Nanobody substitutions at a strand surface of a MazF family protein

The site poses a mixed chemical problem. Its strands carry aromatic and aliphatic side chains close to acidic ones, with a lysine-bearing loop alongside, so a binder has to cover nonpolar surface without leaving buried charges short of partners. The target belongs to a MazF family toxin-antitoxin system from Bacillales, and the binder is a 113-residue nanobody.

Target sequence: MNTNDVGFAFVSFKGAKGGKERPIFIVEVTEQDIVFYSITSQYETKSPAIQRQYYQIVQWQEAGLKKPSWIDIGSKRVVEKSMLAFDVVGELSTEDIQGLADFIEHYTRIN

Starting nanobody: QVQLQESGGGLVQAGGSLRLSCAASGNTSLISPIGWYRQAPGKEREFVAAIGKRGNTIYADSVKGRFTISRDNAKNTVYLQMNSLKPEDTAVYYCASDNGEYWGQGTQVTVSS

This is the structural model for those sequences.
Amino acid sequence: MNTNDVGFAFVSFKGAKGGKERPIFIVEVTEQDIVFYSITSQYETKSPAIQRQYYQIVQWQEAGLKKPSWIDIGSKRVVEKSMLAFDVVGELSTEDIQGLADFIEHYTRIN
Amino acid sequence: QVQLQESGGGLVQAGGSLRLSCAASGNTSLISPIGWYRQAPGKEREFVAAIGKRGNTIYADSVKGRFTISRDNAKNTVYLQMNSLKPEDTAVYYCASDNGEYWGQGTQVTVSS
Repeated sequence: MNTNDVGFAFVSFKGAKGGKERPIFIVEVTEQDIVFYSITSQYETKSPAIQRQYYQIVQWQEAGLKKPSWIDIGSKRVVEKSMLAFDVVGELSTEDIQGLADFIEHYTRIN
Repeated sequence: QVQLQESGGGLVQAGGSLRLSCAASGNTSLISPIGWYRQAPGKEREFVAAIGKRGNTIYADSVKGRFTISRDNAKNTVYLQMNSLKPEDTAVYYCASDNGEYWGQGTQVTVSS
């Protein structure tokens, strides 16, 4: 798995905390850890506060997703590589890499 | 609502093999991941292995190279092939889905020396 990859994943915990397999976006891969955001297609049912942290992926088909999707920048997680089971389906387009970066910068400035 | 039923446990000599099955029923079309946990007497439950519906897997370090998890999505069944069994693998093995949202009742695995 590489930075900017899009895929489906689950995280395993020794104590089992619940949770389904879901699409994710890989932000950073270090020697020991993976940093990622969750991806969702469930935008219209969310509160305005939650919607404000959702970046709309422009090139979602190019990223390997089957429907319009958003990156939830409020869902950042850091996990050990050994705890993440990841199946790559694509990568974020250059347009969306830049768009996401701009979105995060703007969101951070006003919150 | 999901029901999970384990089978395939039993008594086996060290170095031997067993294959566990976890059959899922009920509202199962989207459950993932499905995995195995185990609990020995007097110890906390520990993770063994899990598999997503796309075939992506993760194993605990203690079982890597000896255990293989697989799934048949058409049958909603997950298998744990357990080879080179050791006495320390003796435990009740539980099937769980969605990282512990749903649990089976467990199957006993006993490895004799």

Every structure and every effect on binding here is a computational prediction, not a measurement. Numbering is sequential along each chain and follows no antibody scheme. Each mutant is made from the template, the best design so far.

At the start, binder Pro33 in CDR1 and Ala50 and Ile58 in CDR2 lie against target Phe10. Binder Ser32, Lys53 and Asn56 hydrogen bond to target Glu21, and Asp98 in CDR3 forms a salt bridge with target Lys20.

The complex bearing G55R, N56S and I58V is likely looser than that of the template. In CDR2, Gly55 has no steady contact, Asn56 bonds to target Glu21 and the Ala85 backbone, and Ile58 covers a patch including target Phe10 and Met83. Shortening both contacting residues may weaken that fit, but the mutant has no reliable pose to show it.

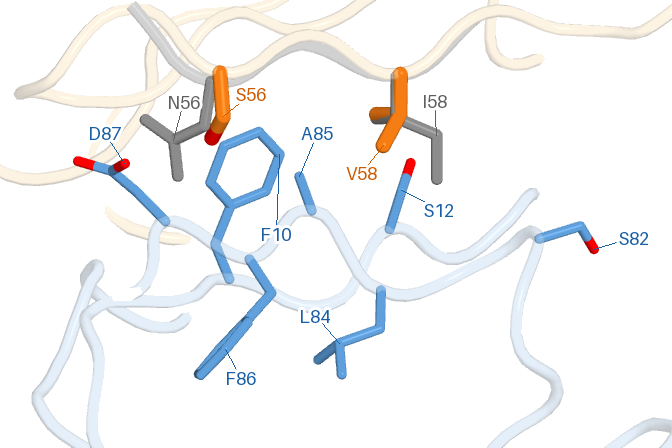
N56S and I58V overlaid on the template pose near target Phe10 and Ala85, with old side chains gray, new ones orange and target residues blue. Dashes in these pictures mark polar contacts in a single prediction; the text goes by what most predictions agree on, which may be fewer bonds.

Our model suggests that S32K, I51G and N56S together hinder recognition of the target. Binder Ser32 and Asn56 both bond to target Glu21, while binder Ile51 only grazes target Phe10. Glycine could loosen the base of CDR2, although the new contacts are unresolved.

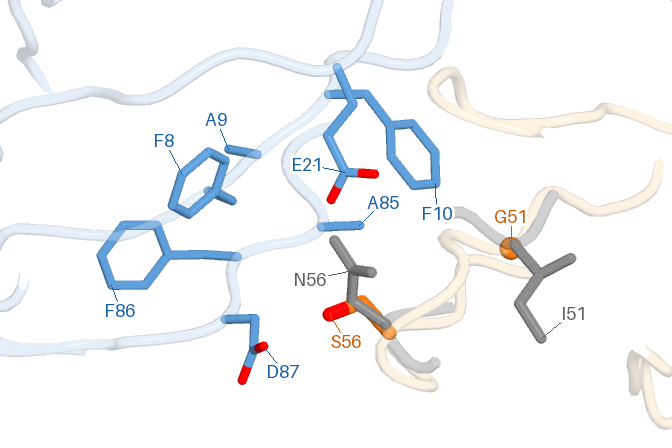
N56S and I51G overlaid on the template pose near target Phe10, Glu21 and Ala85.

With G55R and N56S applied, binding is predicted to be enhanced, and this mutant becomes the template. Arg55 finds no steady partner, and Ser56 rests on target Ala85 without the hydrogen bonds of asparagine, so the contacts do not explain the gain. The first mutant differs only by I58V, which marks valine as unfavorable in this background.

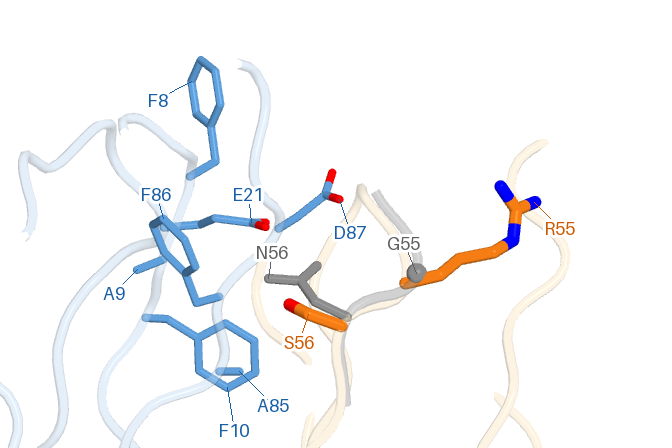
N56S and G55R near target Glu21, Ala85 and Asp87.

For G52S, I58V and D98S, the predicted outcome is a large loss of affinity. Binder Gly52 and Asp98 make only marginal contact, whereas Ile58 lies across target Phe10, Ser12 and Met83 through Ala85. No dependable pose emerges. Valine may again contribute, and a side chain at binder position 52 may crowd the interface.

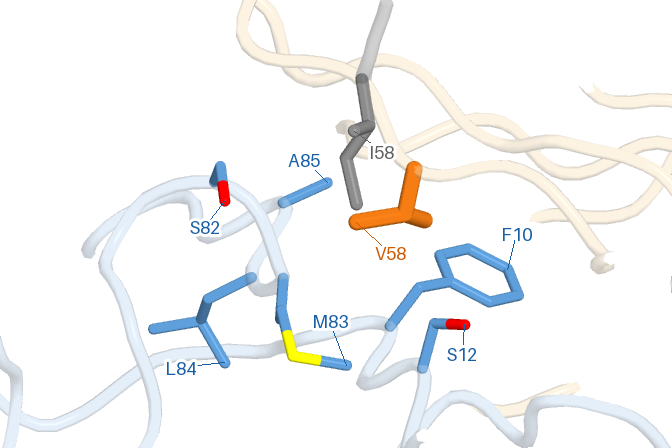
I58V beside target Phe10, Met83 and Ala85.

If the binder takes on S32G, P33F and I58V, its engagement with the target will likely be enhanced. All three carry forward. Where Pro33 meets target Phe10 and Lys20, Phe33 spreads across target Phe8, Ala9, Phe10, Glu21, Ala85 and Asp87, a plausible setting for a broad nonpolar ring. Gly32 gives up the serine's hydrogen bond, and Val58 keeps the isoleucine's partners.

The pose also shifts. Framework Tyr37, Arg45 and Phe47 gain contacts with target Gly18, Ala16 and Phe10, respectively. Binder Lys53 loses its bond to target Glu21, and binder Arg54 loses its contact with target Phe8 and its salt bridge to target Asp87. The ring is an attractive explanation for the gain, but its effect is not isolated.

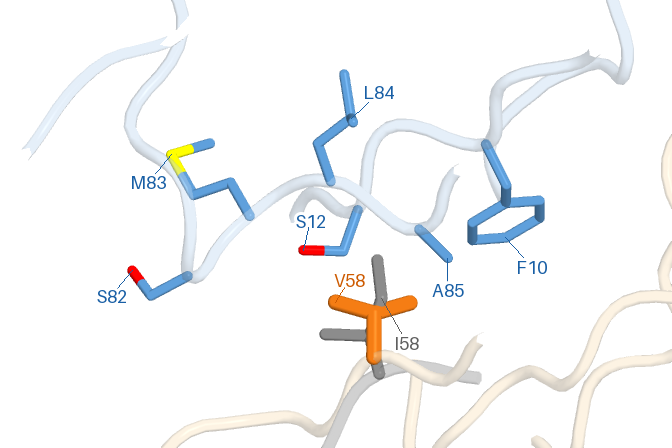
I58V beside target Phe10, Ser12 and Leu84.

The complex formed with G52S, K53S and S56G is likely much looser than with the template. CDR2 now runs along the target strand, where Ser56 bonds to target Asp87 and the Phe86 backbone. Binder Lys53 reaches target Asp87 through its backbone, with binder Gly52 close by. The mutant's placement is uncertain, but removing the Ser56 hydroxyl may undo part of this network.

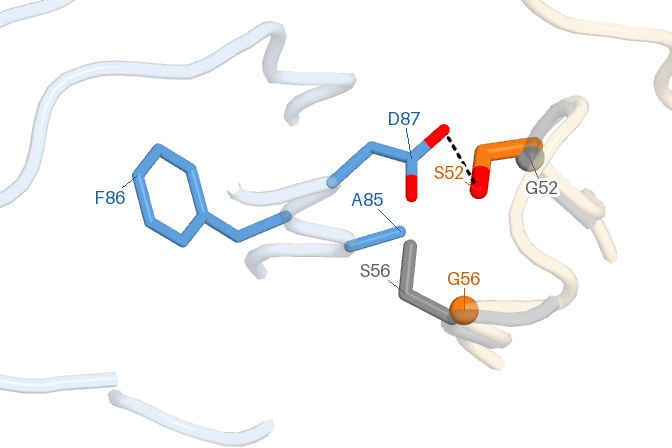
S56G and G52S beside target Ala85, Phe86 and Asp87.

Our model suggests that G32D, F33Q and S56V strongly hinder recognition, leaving no trustworthy pose. Asp32 would bring a negative charge near target Glu21, Gln33 replaces the ring on target Phe8 and Phe10, and Val56 has no hydroxyl for target Asp87. Any of these could matter.

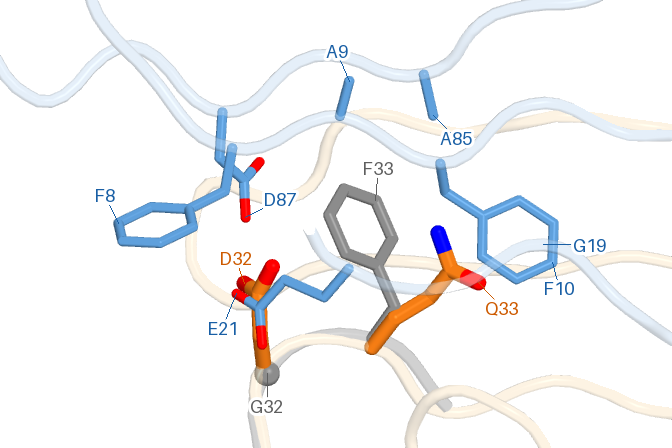
F33Q and G32D overlaid on the template pose near target Phe8, Phe10 and Glu21.

With G32N, F33Q and R54N applied, binding is expected to be greatly reduced. The Phe33 ring goes again, along with the long Arg54 side chain from a position touching target Asp87 and Val89. The new contacts cannot be assigned, but the smaller amides probably cover less of these strands.

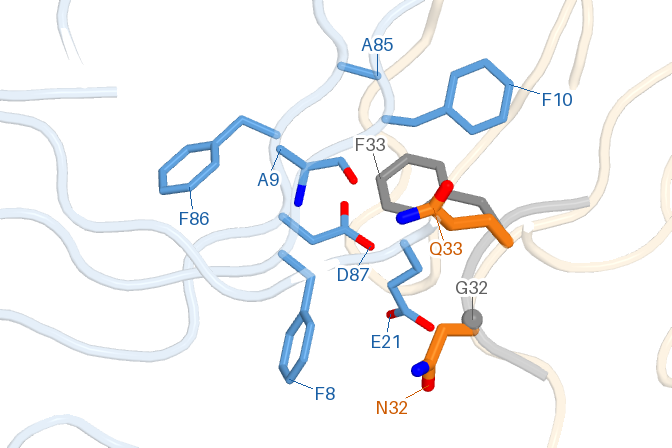
F33Q and G32N overlaid on the template pose near target Phe8, Phe10 and Ala85.

For L30E, K53R and D98S, the predicted outcome is a gain of affinity, and all three enter the template. Binder position 30 has no steady contact before or after, and Arg53 keeps the backbone bond to target Asp87. Asp98 sits near the like charge of target Glu21, whereas Ser98 hydrogen bonds to it and touches target Phe10. The binder's Phe33 backbone also gains a bond to that glutamate. Relief of repulsion is a reasonable inference, though the substitutions share the credit.

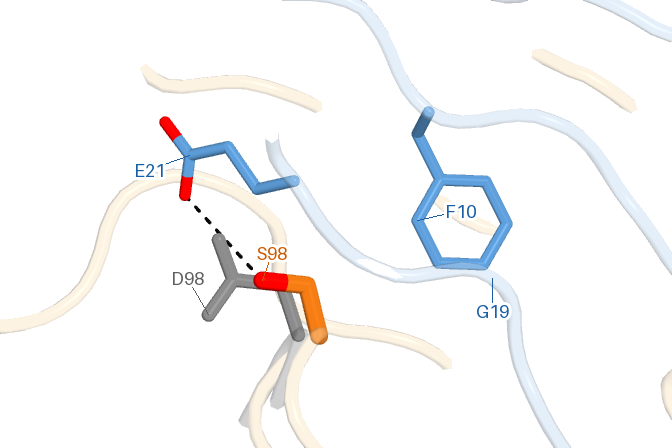
D98S near target Phe10, Gly19 and Glu21.

If the binder takes on F33L, R54A and V58N, its engagement will likely be severely impaired. No pose is convincing. Leucine lacks the flat face of Phe33, alanine trims Arg54 away from target Asp87 and Val89, and Asn58 would set a polar amide against nonpolar target Phe10, Met83, Leu84 and Ala85.

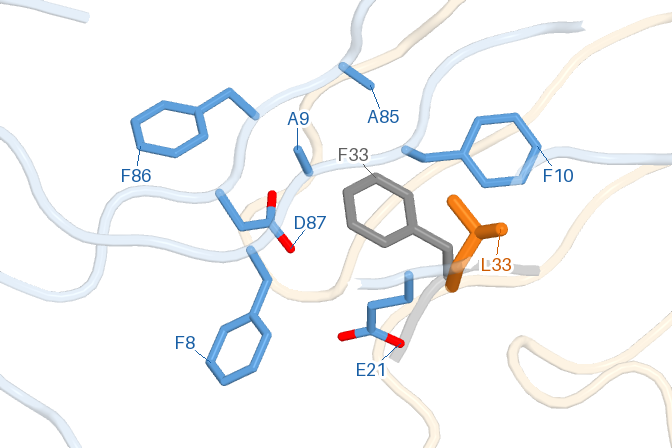
F33L overlaid on the template pose near target Phe8, Ala9 and Phe10.

The complex bearing G32I, F33Y and S98D is likely far looser than that of the template, and its geometry is unresolved. Asp98 would restore the negative charge beside target Glu21. In CDR1, Ile32 adds branched bulk, and Tyr33 adds a hydroxyl that the surface around target Ala9 and Ala85 may not accommodate.

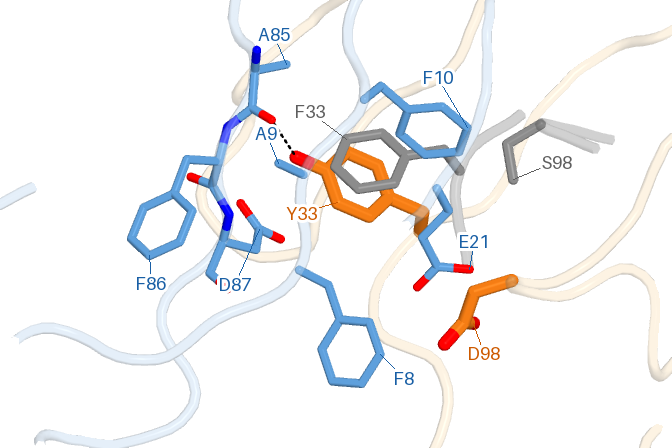
F33Y and S98D near target Phe10, Glu21 and Ala85.

Our model suggests that G32N, F33M and S56F greatly hinder recognition. Methionine puts a flexible chain in place of the ring on target Phe8 and Phe10, and Phe56 puts bulk where a small hydroxyl bonds to the target strand. Without a reliable pose, both explanations remain conjecture.

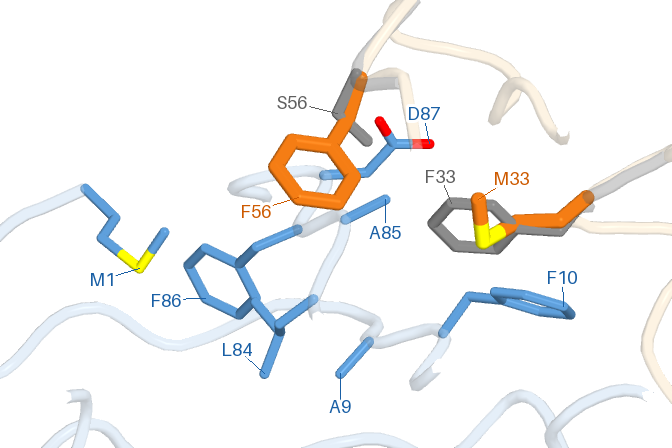
F33M and S56F overlaid on the template pose near target Phe10, Phe86 and Asp87.

With G32N and S98N applied, binding is predicted to improve, making this the new template. Gly32 merely brushes target Glu21, while Asn32 rests on target Phe8. Asn98 loses the serine's contact with target Phe10 and its bond to target Glu21, but binder Asn99 gains a bond to that glutamate's backbone. Binder Phe33 loses its own bond to target Glu21 and its contact with target Asp87. These trades explain the gain only partly, but they suggest that G32N alone does not account for the earlier losses that include it.

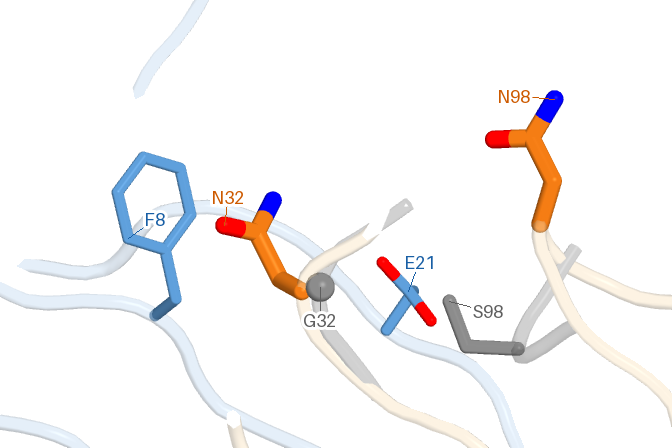
S98N and G32N near target Phe8 and Glu21, with the old binder overlaid on the new pose.

For R53I, V58E and N99F, the predicted outcome is a steep loss of affinity, with no settled pose. Glu58 would bring charge onto the nonpolar patch around target Phe10 and Met83. The other substitutions could disturb the bonds from the Arg53 backbone to target Asp87 and from binder Asn99 to target Glu21.

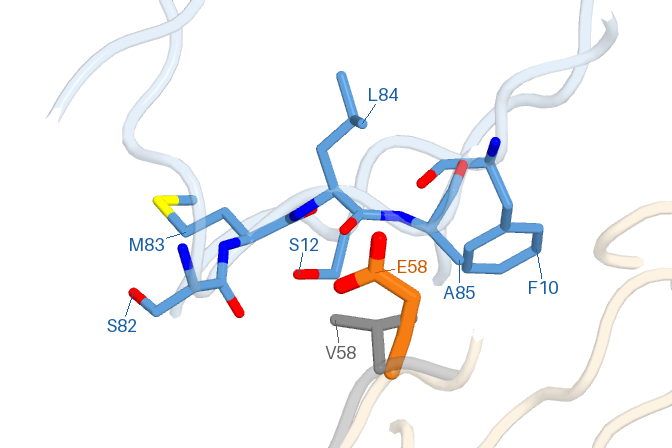
V58E overlaid on the template pose near target Phe10, Met83 and Ala85.

If the binder takes on F33E and V58M, its engagement will likely be badly impaired. Glu33 would replace the ring with a carboxylate near acidic target Glu21, and Met58, though nonpolar, may be too long for the valine's place on target Phe10. The mutant cannot be placed well enough to check either idea.

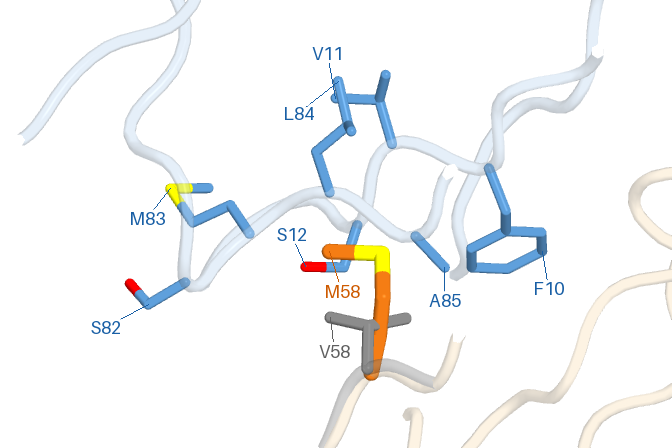
V58M overlaid on the template pose near target Phe10, Ser12 and Met83.

The complex formed with G52K and R54V is likely much looser than with the template. Gly52 skims target Asp87, while binder Arg54 bonds to that residue and to the target Val88 backbone. The new arrangement is unknown, but lysine's bulk may outweigh its complementary charge, and valine lacks arginine's reach.

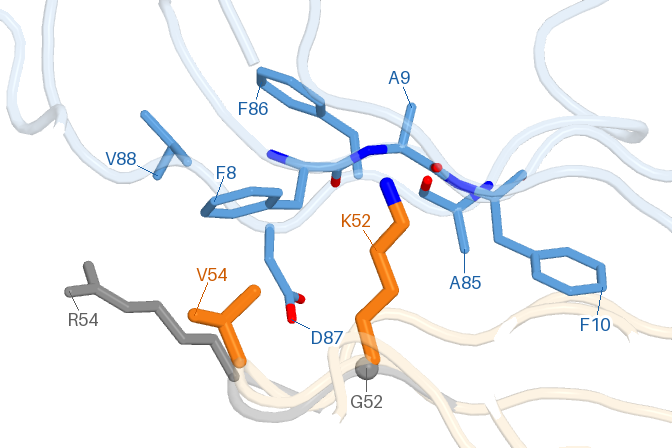
R54V and G52K overlaid on the template pose near target Asp87 and Val88.

Our model suggests that F33L, N98S and N99L sharply hinder recognition, again without a dependable pose. Ser98 is tolerated in an earlier template, so suspicion falls on losing the ring over target Phe8 and Phe10, and on losing the Asn99 amide beside the target Glu21 backbone.

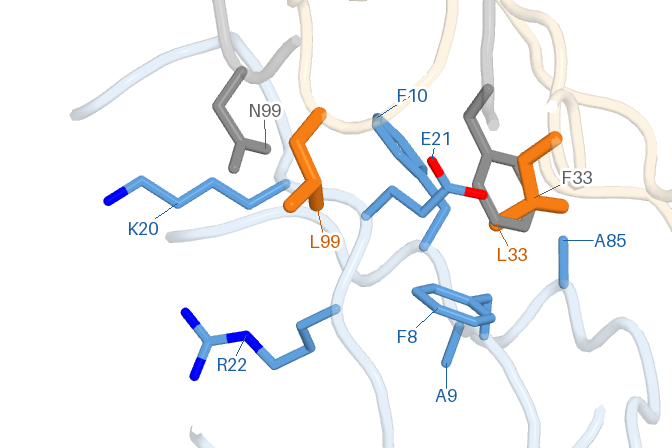
F33L and N99L near target Phe8, Phe10 and Glu21.

With N32F and T57W applied, binding is expected to be reduced. Phe32 meets target Phe8 as asparagine does, and Trp57, like threonine, hardly reaches target Leu84 and Ala85. Binder Phe33 regains target Asp87, but binder Ser56 loses its backbone bond to that residue, and binder Val58 parts from target Leu84. The added bulk may nudge CDR2 out of place.

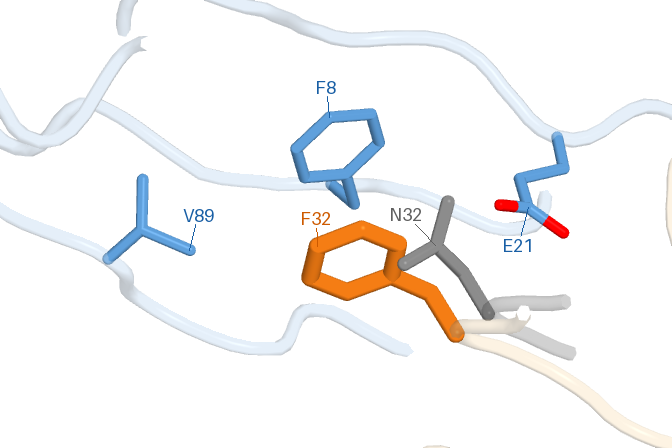
N32F near target Phe8, Glu21 and Val89.

For F33E and G52K, the predicted outcome is a large loss of affinity. Charged side chains replace both the ring on target Phe8 and Phe10 and the glycine beside target Asp87. No reliable pose results, and lost nonpolar contact and crowding are both plausible causes.

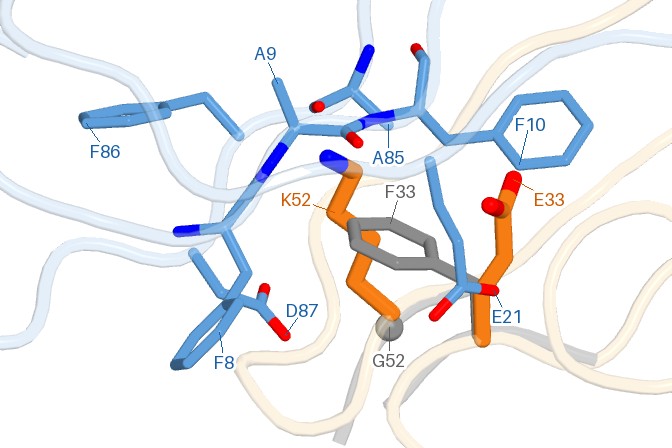
F33E and G52K overlaid on the template pose near target Phe10, Glu21 and Asp87.

The best design overall is the template produced by G32N and S98N. Relative to the start it carries L30E, S32N, P33F, K53R, G55R, N56S, I58V and D98N. Its interface is confidently modelled, and its predicted binding is far better than that of the starting nanobody.

Final sequence: QVQLQESGGGLVQAGGSLRLSCAASGNTSEINFIGWYRQAPGKEREFVAAIGRRRSTVYADSVKGRFTISRDNAKNTVYLQMNSLKPEDTAVYYCASNNGEYWGQGTQVTVSS

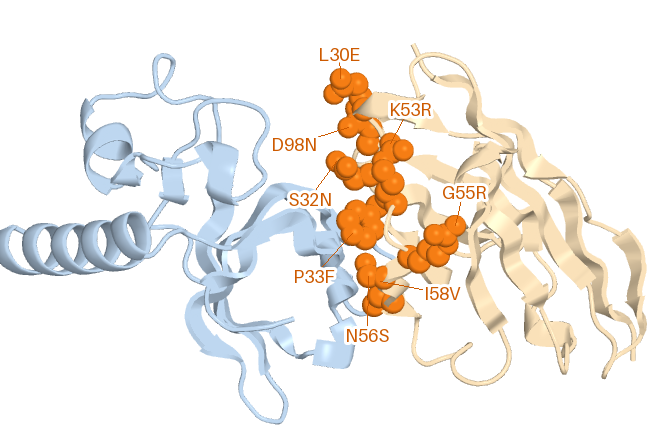
The whole final complex, with the target pale blue, the binder pale orange and side chains that differ from the start as orange spheres.

The predictions favor nonpolar cover over target Phe8, Phe10 and Met83 through Ala85, supplied by binder Phe33, Phe47, Ala50 and Val58. Every mutant replacing Phe33 fares far worse, even with tyrosine, although each carries other substitutions too. Binder position 58 appears to suit a branched aliphatic residue, with isoleucine preferred in the early background and valine accommodated after the pose shifts.

Around that patch, they favor hydrogen bonding: binder Arg53, Arg54 and a small Ser56 along target Phe86 through Val88, and binder Asn99 at target Glu21, with neutral polar residues at binder positions 32 and 98. They argue against adding a side chain at binder Gly52, adding bulk at binder positions 56 and 57, or placing acidic residues on the nonpolar patch or beside target Glu21. These cautions are all inferred from substitutions made in combination.